Client: What chemical problem does this site pose for a binder?

Consultant: The target, a helix-turn-helix transcriptional regulator from Lachnospiraceae, presents several kinds of surface at once. One helix mixes the aromatic Trp22 with polar and charged side chains, a strand exposes backbone hydrogen-bonding groups, and another helix offers a greasy face. A binder has to bury the greasy parts without stranding the polar ones. Every structure here is computed, and each effect on binding comes from a calculation rather than an experiment.

Client: The target sequence is: MQQISYNSVEDITDDIRKQIGWRIQEKRIEKGITAVDLSTYLNITANQVSRIERGCAGIDIYKLIVICKILGVSADYILFGEMKEENITISKEQFEAINGLISMFGKEKL

The starting minibinder, our initial working design, is: MKISKNRLYEIARKAYEKMLEEIEGDIDPETVDILAGLAFALVSPPSEGTESAIEKAKNSSNPKVREMAELVEILRRN

Computed backbone of the complex, before any changes:
Amino acid sequence: MQQISYNSVEDITDDIRKQIGWRIQEKRIEKGITAVDLSTYLNITANQVSRIERGCAGIDIYKLIVICKILGVSADYILFGEMKEENITISKEQFEAINGLISMFGKEKL
Amino acid sequence: MKISKNRLYEIARKAYEKMLEEIEGDIDPETVDILAGLAFALVSPPSEGTESAIEKAKNSSNPKVREMAELVEILRRN
């Protein structure tokens, strides 16, 4: 029997779940829909919507389909995110603001 | 200067996660949406949700939330 030493499989799955939840939340907020509204469409609690969006709970294929229909978003985007690389030009002021955000909340990993 | 949009998207996610860590106790859905909407305002075209989140964040009693709103407004300029 072989062991595939892959000590990060569950770490990868958790990050994927967080990314999926983040993109659901993005499109929900973009459309102006509250967590309560979405929970009604999905017949679950608003707390469960929050857990899905934070990556603390997964979704089944049925919920994914309903989410995509309600939010008007492709399942490809929800599952995989933006696959194209695109650079944007930012001003010096914007660059300093980005550094301010990074400094404000995260210096834990250098 | 240039930055990848995917990189900025990830920075926004990390900022949001960090702000959530600073909230002790139960997190109500409206507060979560305000913080998320601030982060999304960094990377998305204006929307009802993100504009509402910015306005609420500017009036937050939490000074870090107000500071983030100010930085977001700088980043959205032009």

All mutations are in the binder. What happens with Asp33Met?

Consultant: Asp33, in the binder's second helix, forms a salt bridge with target Arg28 and rests against Ile29, though it also lies near the like-charged Glu53. Methionine is strongly disfavored by the calculation. No reliable pose emerges, so I can only infer that losing the charge pair is costly.

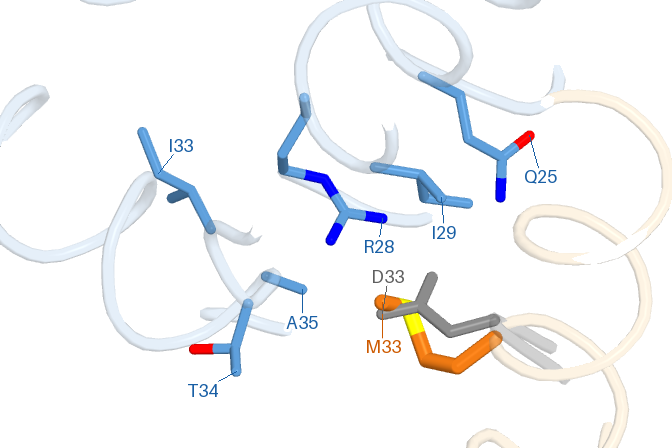
Asp33Met overlaid on the earlier pose near target Arg28 and Ile29, with the old side chain gray, the new one orange and target residues blue. Dashes in these pictures mark polar contacts in a single prediction; a bond that most other predictions lack is treated as absent in the text.

Client: And Asp33Tyr?

Consultant: This replaces the same partner of target Arg28, and it is predicted to destabilize the complex greatly. Again the binder's placement is uncertain. Both replacements are larger and uncharged, so lost charge, crowding or both could be responsible.

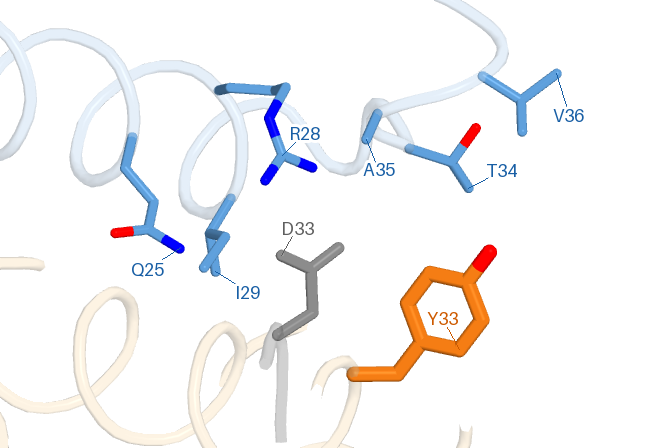
Asp33Tyr overlaid on the earlier pose near target Arg28, Ile29 and Thr34.

Client: What about Tyr9Pro, in the first helix?

Consultant: Tyr9 hydrogen-bonds to target Trp22, Glu26 and Tyr77, and lies against the first two. The calculation strongly disfavors proline, and gives no trustworthy pose. Proline lacks the amide hydrogen that a helix needs, so the damage may be to the binder's backbone.

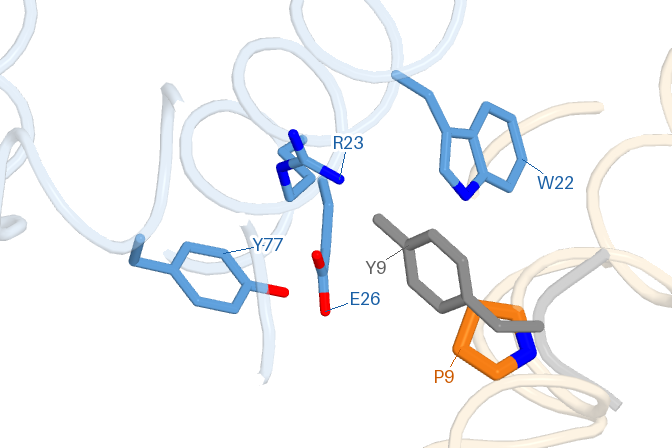
Tyr9Pro with target Trp22, Glu26 and Tyr77.

Client: How does Arg77Glu fare?

Consultant: Arg77, in the fourth helix, makes a salt bridge with target Glu93 and a backbone hydrogen bond to Gln94. Reversing the charge leaves predicted stability about the same, and we keep arginine. Glutamate only grazes Gln94. The bridge apparently adds little, perhaps because water competes for both charges.

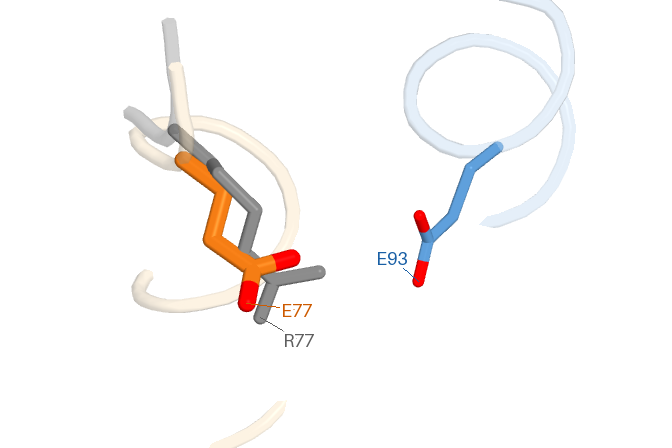
Arg77Glu beside target Glu93.

Client: What does Lys5Ser do?

Consultant: Lys5, at the start of the first helix, meets target Glu86 through a salt bridge and a backbone hydrogen bond, and also touches Ile88. The calculation has no real preference, so lysine stays. Serine keeps the backbone pairing and adds a hydrogen bond to the Glu86 backbone, which may offset the missing bridge.

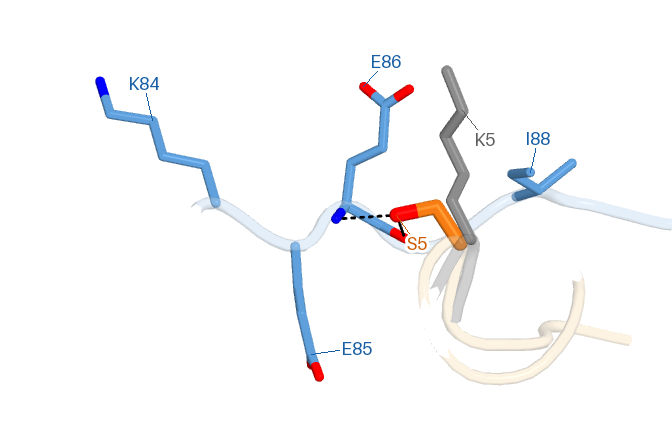
Lys5Ser with target Glu85, Glu86 and Ile88.

Client: What about Phe40His?

Consultant: Phe40, in the second helix, lies against target Trp22, Gln25, Glu26 and Ile29. Histidine is predicted to stabilize the complex, and it enters the working design. It gives up Ile29 but keeps the other neighbors and hydrogen-bonds to Gln25. A compact ring with polar nitrogens plausibly suits this partly polar patch. Nearby, binder Ala12 and Tyr16 gain contacts, while Tyr9 loses its hydrogen bonds to target Trp22 and Glu26.

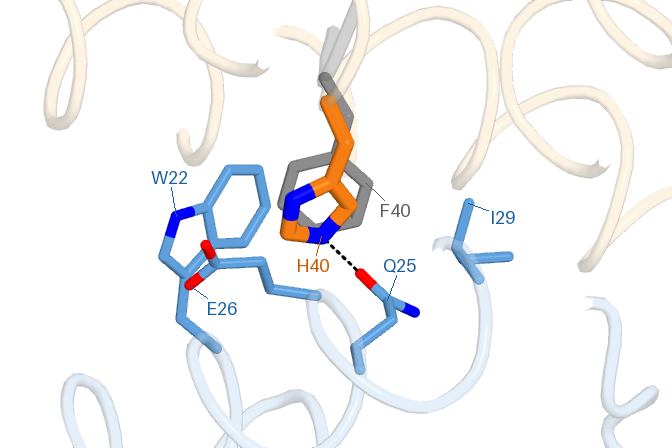
Phe40His among target Trp22, Gln25, Glu26 and Ile29.

Client: And Gly49Asn, on that background?

Consultant: Gly49, in the third helix, shares a backbone hydrogen bond with target Ile29. The mutation is disfavored by the calculation. Asparagine loses that bond and merely brushes target Ile29 and Gly32. Having no side chain probably lets glycine bring the backbones close together.

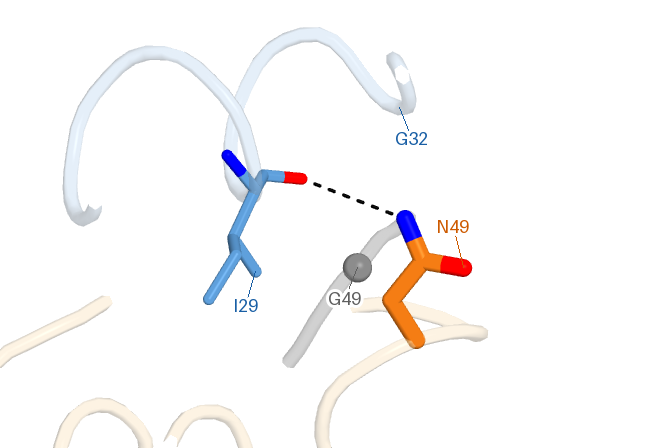
Gly49Asn near target Ile29 and Gly32.

Client: What comes of Leu75Val?

Consultant: Leu75, in the fourth helix, contacts target Gln94, Ala97 and Ile98, and its backbone hydrogen-bonds to Gln94. Predicted stability hardly moves, and leucine remains. Valine retains the hydrogen bond and the packing on Ala97 and Ile98, which seems enough to match leucine.

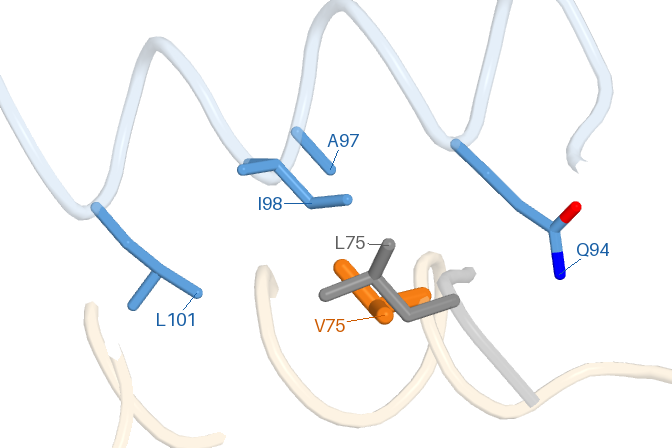
Leu75Val with target Gln94, Ala97 and Ile98.

Client: And Glu67Asp, in the same helix?

Consultant: Glu67 leans on target Met104. The calculation treats the shorter side chain as about equivalent, so we keep glutamate. Aspartate scarcely reaches Met104, suggesting that this contact matters little.

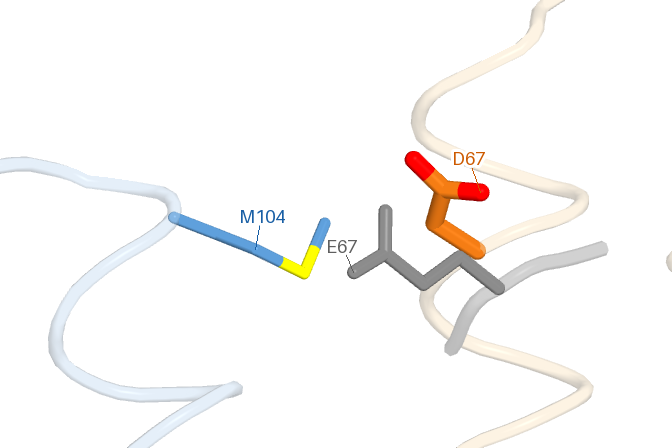
Glu67Asp beside target Met104.

Client: What does His40Asn do?

Consultant: His40 sits against target Trp22, Gln25 and Glu26, with its hydrogen bond to Gln25. Asparagine is predicted to destabilize the complex substantially. It touches only Glu26, and the hydrogen bond is gone. Polarity alone seems insufficient without a ring to cover Trp22 and Gln25.

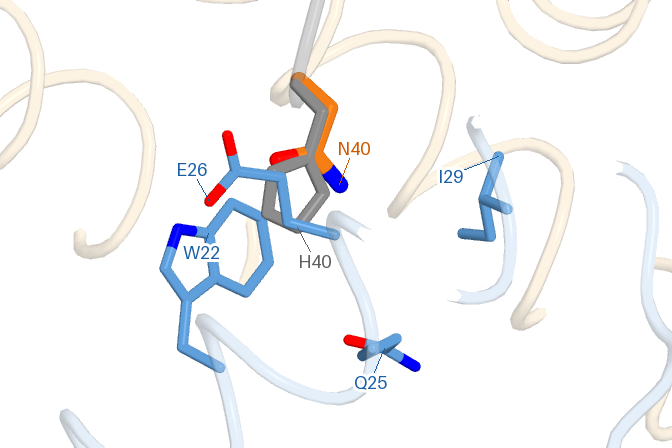
His40Asn among target Trp22, Gln25 and Glu26.

Client: Then what about His40Tyr?

Consultant: It replaces the same ring at target Trp22, Gln25 and Glu26, and is strongly disfavored by the calculation. Tyrosine lies against Glu26 and Glu30 instead, and binder Pro29 and Asp33 lose some contacts. Since phenylalanine fits here, the extra hydroxyl may make the side chain too long for this spot.

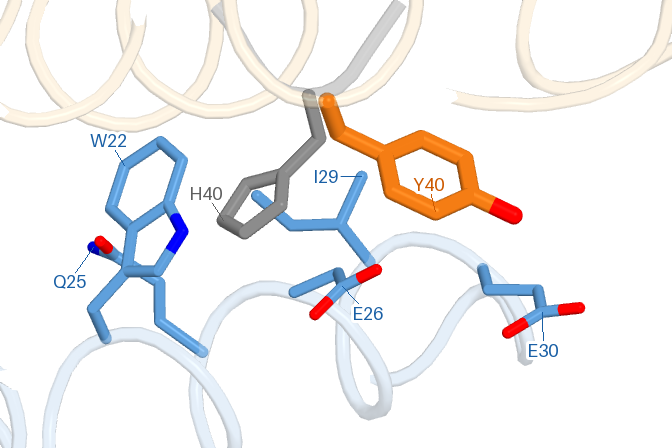
His40Tyr with target Trp22, Gln25, Glu26 and Glu30.

Client: How about Ile74Val?

Consultant: Ile74, in the fourth helix, rests on target Glu93 and Ala97. The mutation is roughly neutral in the calculation and is not carried forward. Valine reaches the same residues, so isoleucine's extra carbon appears dispensable.

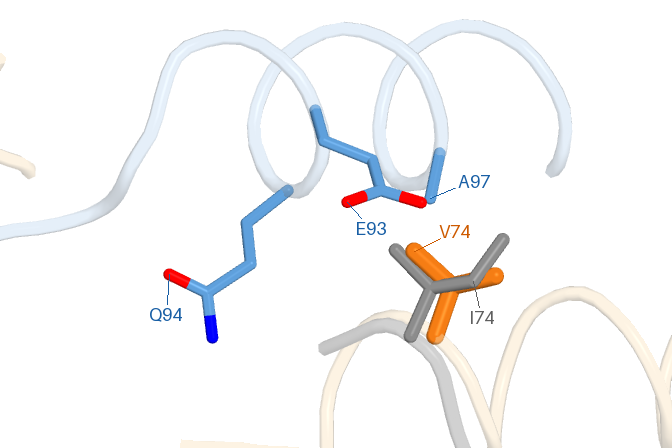
Ile74Val near target Glu93 and Ala97.

Client: And Val43Leu?

Consultant: Val43, in the second helix, has no consistent contact with the target. Leucine is neither favored nor disfavored, so valine stays. The longer side chain does reach target Trp22, but a new contact evidently need not bring a predicted gain.

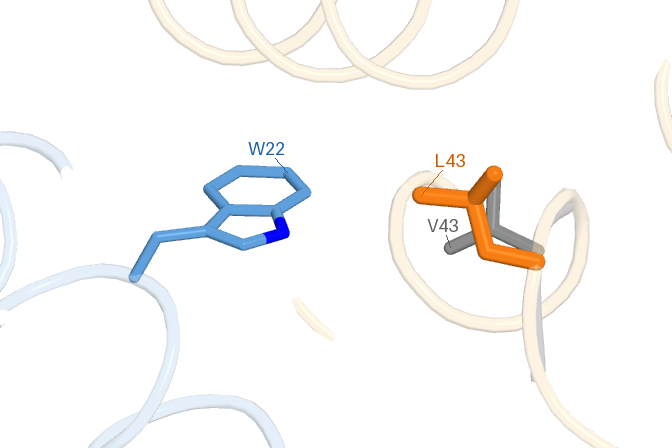
Val43Leu beside target Trp22.

Client: What happens with Lys2Ile?

Consultant: Lys2, on the binder's strand, lies against target Asn87. The complex is predicted to be about as stable as before, and we retain lysine. Isoleucine touches Asn87 too. The strands pair through the backbones of binder Met1 and Ile3, which may leave this side chain little to do.

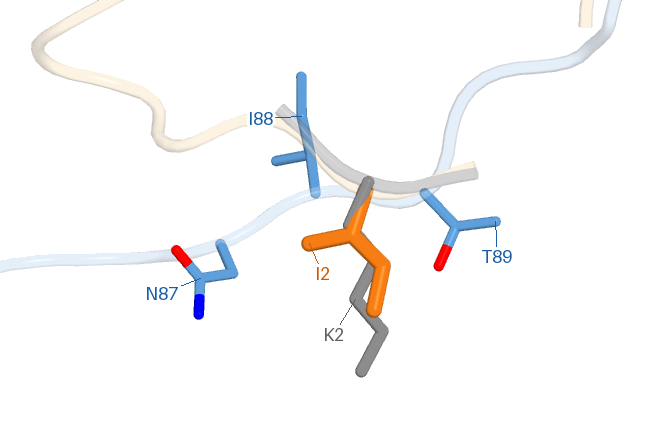
Lys2Ile alongside target Asn87, Ile88 and Thr89.

Client: What about Leu71Phe?

Consultant: Leu71, in the fourth helix, covers target Ala97, Gly100 and Leu101. The calculation finds little to choose between them, so leucine is kept. Phenylalanine holds those contacts and extends to target Met104. This surface seems to accept either hydrophobic shape.

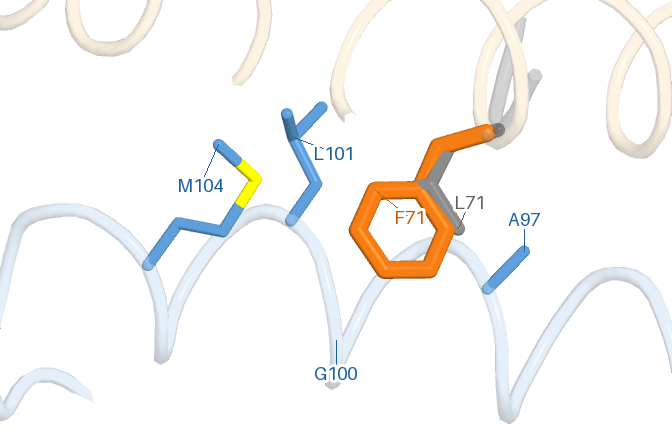
Leu71Phe against target Ala97, Gly100, Leu101 and Met104.

Client: And Tyr9Asn?

Consultant: In the working design, with His40 present, Tyr9 only grazes target Trp22. Asparagine is favored by the calculation and is carried forward. It hydrogen-bonds to Trp22, and binder Glu48 gains a contact with target Gly32. A short amide probably serves better than a bulky ring that is no longer well engaged. That also suggests proline's problem here is more than the loss of tyrosine.

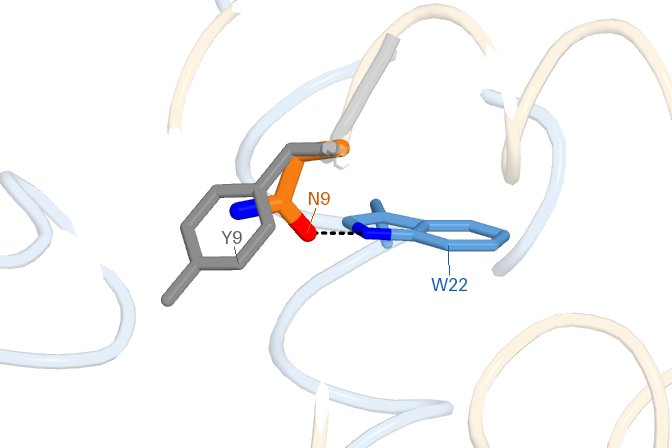
Tyr9Asn beside target Trp22.

Client: What does Leu20Pro do?

Consultant: Leu20, in the first helix, rests against target Arg54. A large destabilization of the complex is predicted. Proline makes no lasting target contact, and binder Pro29 loses its packing on target Val36 and Ala46. A distorted helix could explain why the effect spreads beyond the mutated position.

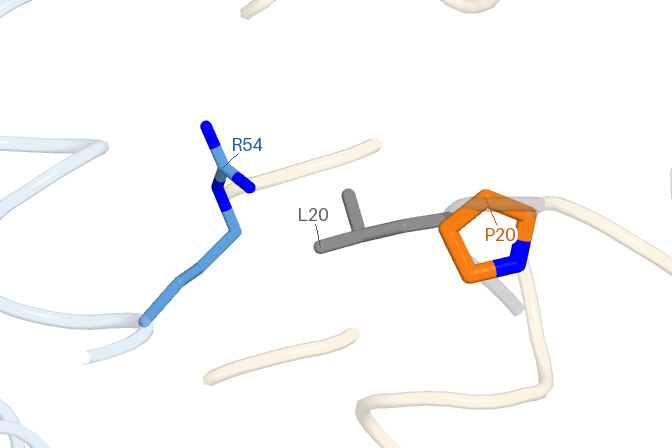
Leu20Pro near target Arg54.

Client: How does Ala36Val fare?

Consultant: Ala36, in the second helix, nestles against target Gln25 and Ile29. The calculation disfavors valine by a wide margin. It touches the same residues, so its own contacts do not explain the result. Binder Pro29 and Asp33 lose some packing, hinting that the branched side chain wedges a tight interface apart.

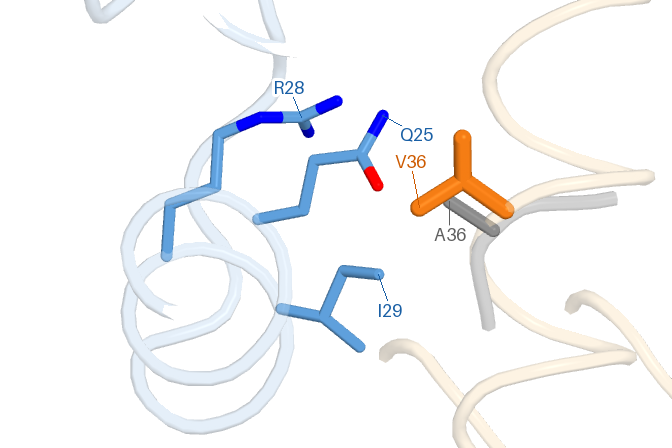
Ala36Val with target Gln25, Arg28 and Ile29.

Client: And Leu75Phe?

Consultant: Leu75 still lies on target Gln94, Ala97 and Ile98. Phenylalanine is predicted to stabilize the complex and joins the working design. It keeps Gln94, including the backbone hydrogen bond, and Ile98, while trading Ala97 for Ile90 on the target's strand, which binder Met1 no longer packs against. The ring probably fills hydrophobic space between strand and helix that neither leucine nor valine reaches.

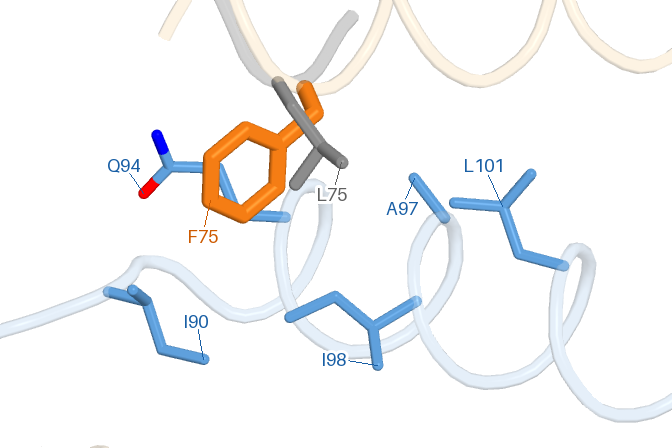
Leu75Phe among target Ile90, Gln94, Ala97 and Ile98.

Client: Which design comes out best overall?

Consultant: The one carrying Tyr9Asn/Phe40His/Leu75Phe. The calculation strongly favors it over the starting design, and its interface is predicted with confidence.

Its sequence is: MKISKNRLNEIARKAYEKMLEEIEGDIDPETVDILAGLAHALVSPPSEGTESAIEKAKNSSNPKVREMAELVEIFRRN

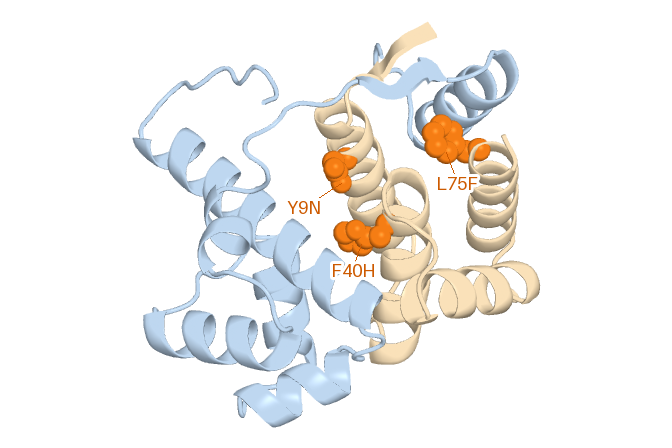
The final complex, with the target pale blue, the binder pale orange and the side chains at positions 9, 40 and 75 as orange spheres.

Client: So what does this target want from a binder?

Consultant: Around target Trp22 and Gln25, the predictions favor closely fitted polar groups: a histidine ring at binder position 40 and, alongside it, a short asparagine at 9. Near target Arg28 and Ile29, they favor aspartate at 33 for the salt bridge, a small alanine at 36, and glycine at 49 for a close backbone approach.

On the target's greasy helix, they favor hydrophobic cover, with phenylalanine at binder position 75 reaching target Ile90 and Ile98, and either leucine or phenylalanine at 71. Binder residues 1, 3 and 5 supply backbone pairing with target Ile90, Ile88 and Glu86. Positions 2, 5, 43, 67, 74 and 77 tolerate the substitutions tried, even where a salt bridge is lost.

The predictions argue against proline within the first helix, large uncharged side chains at 33, added bulk at 36 or 49, and a residue at 40 that either lacks a ring or is as long as tyrosine.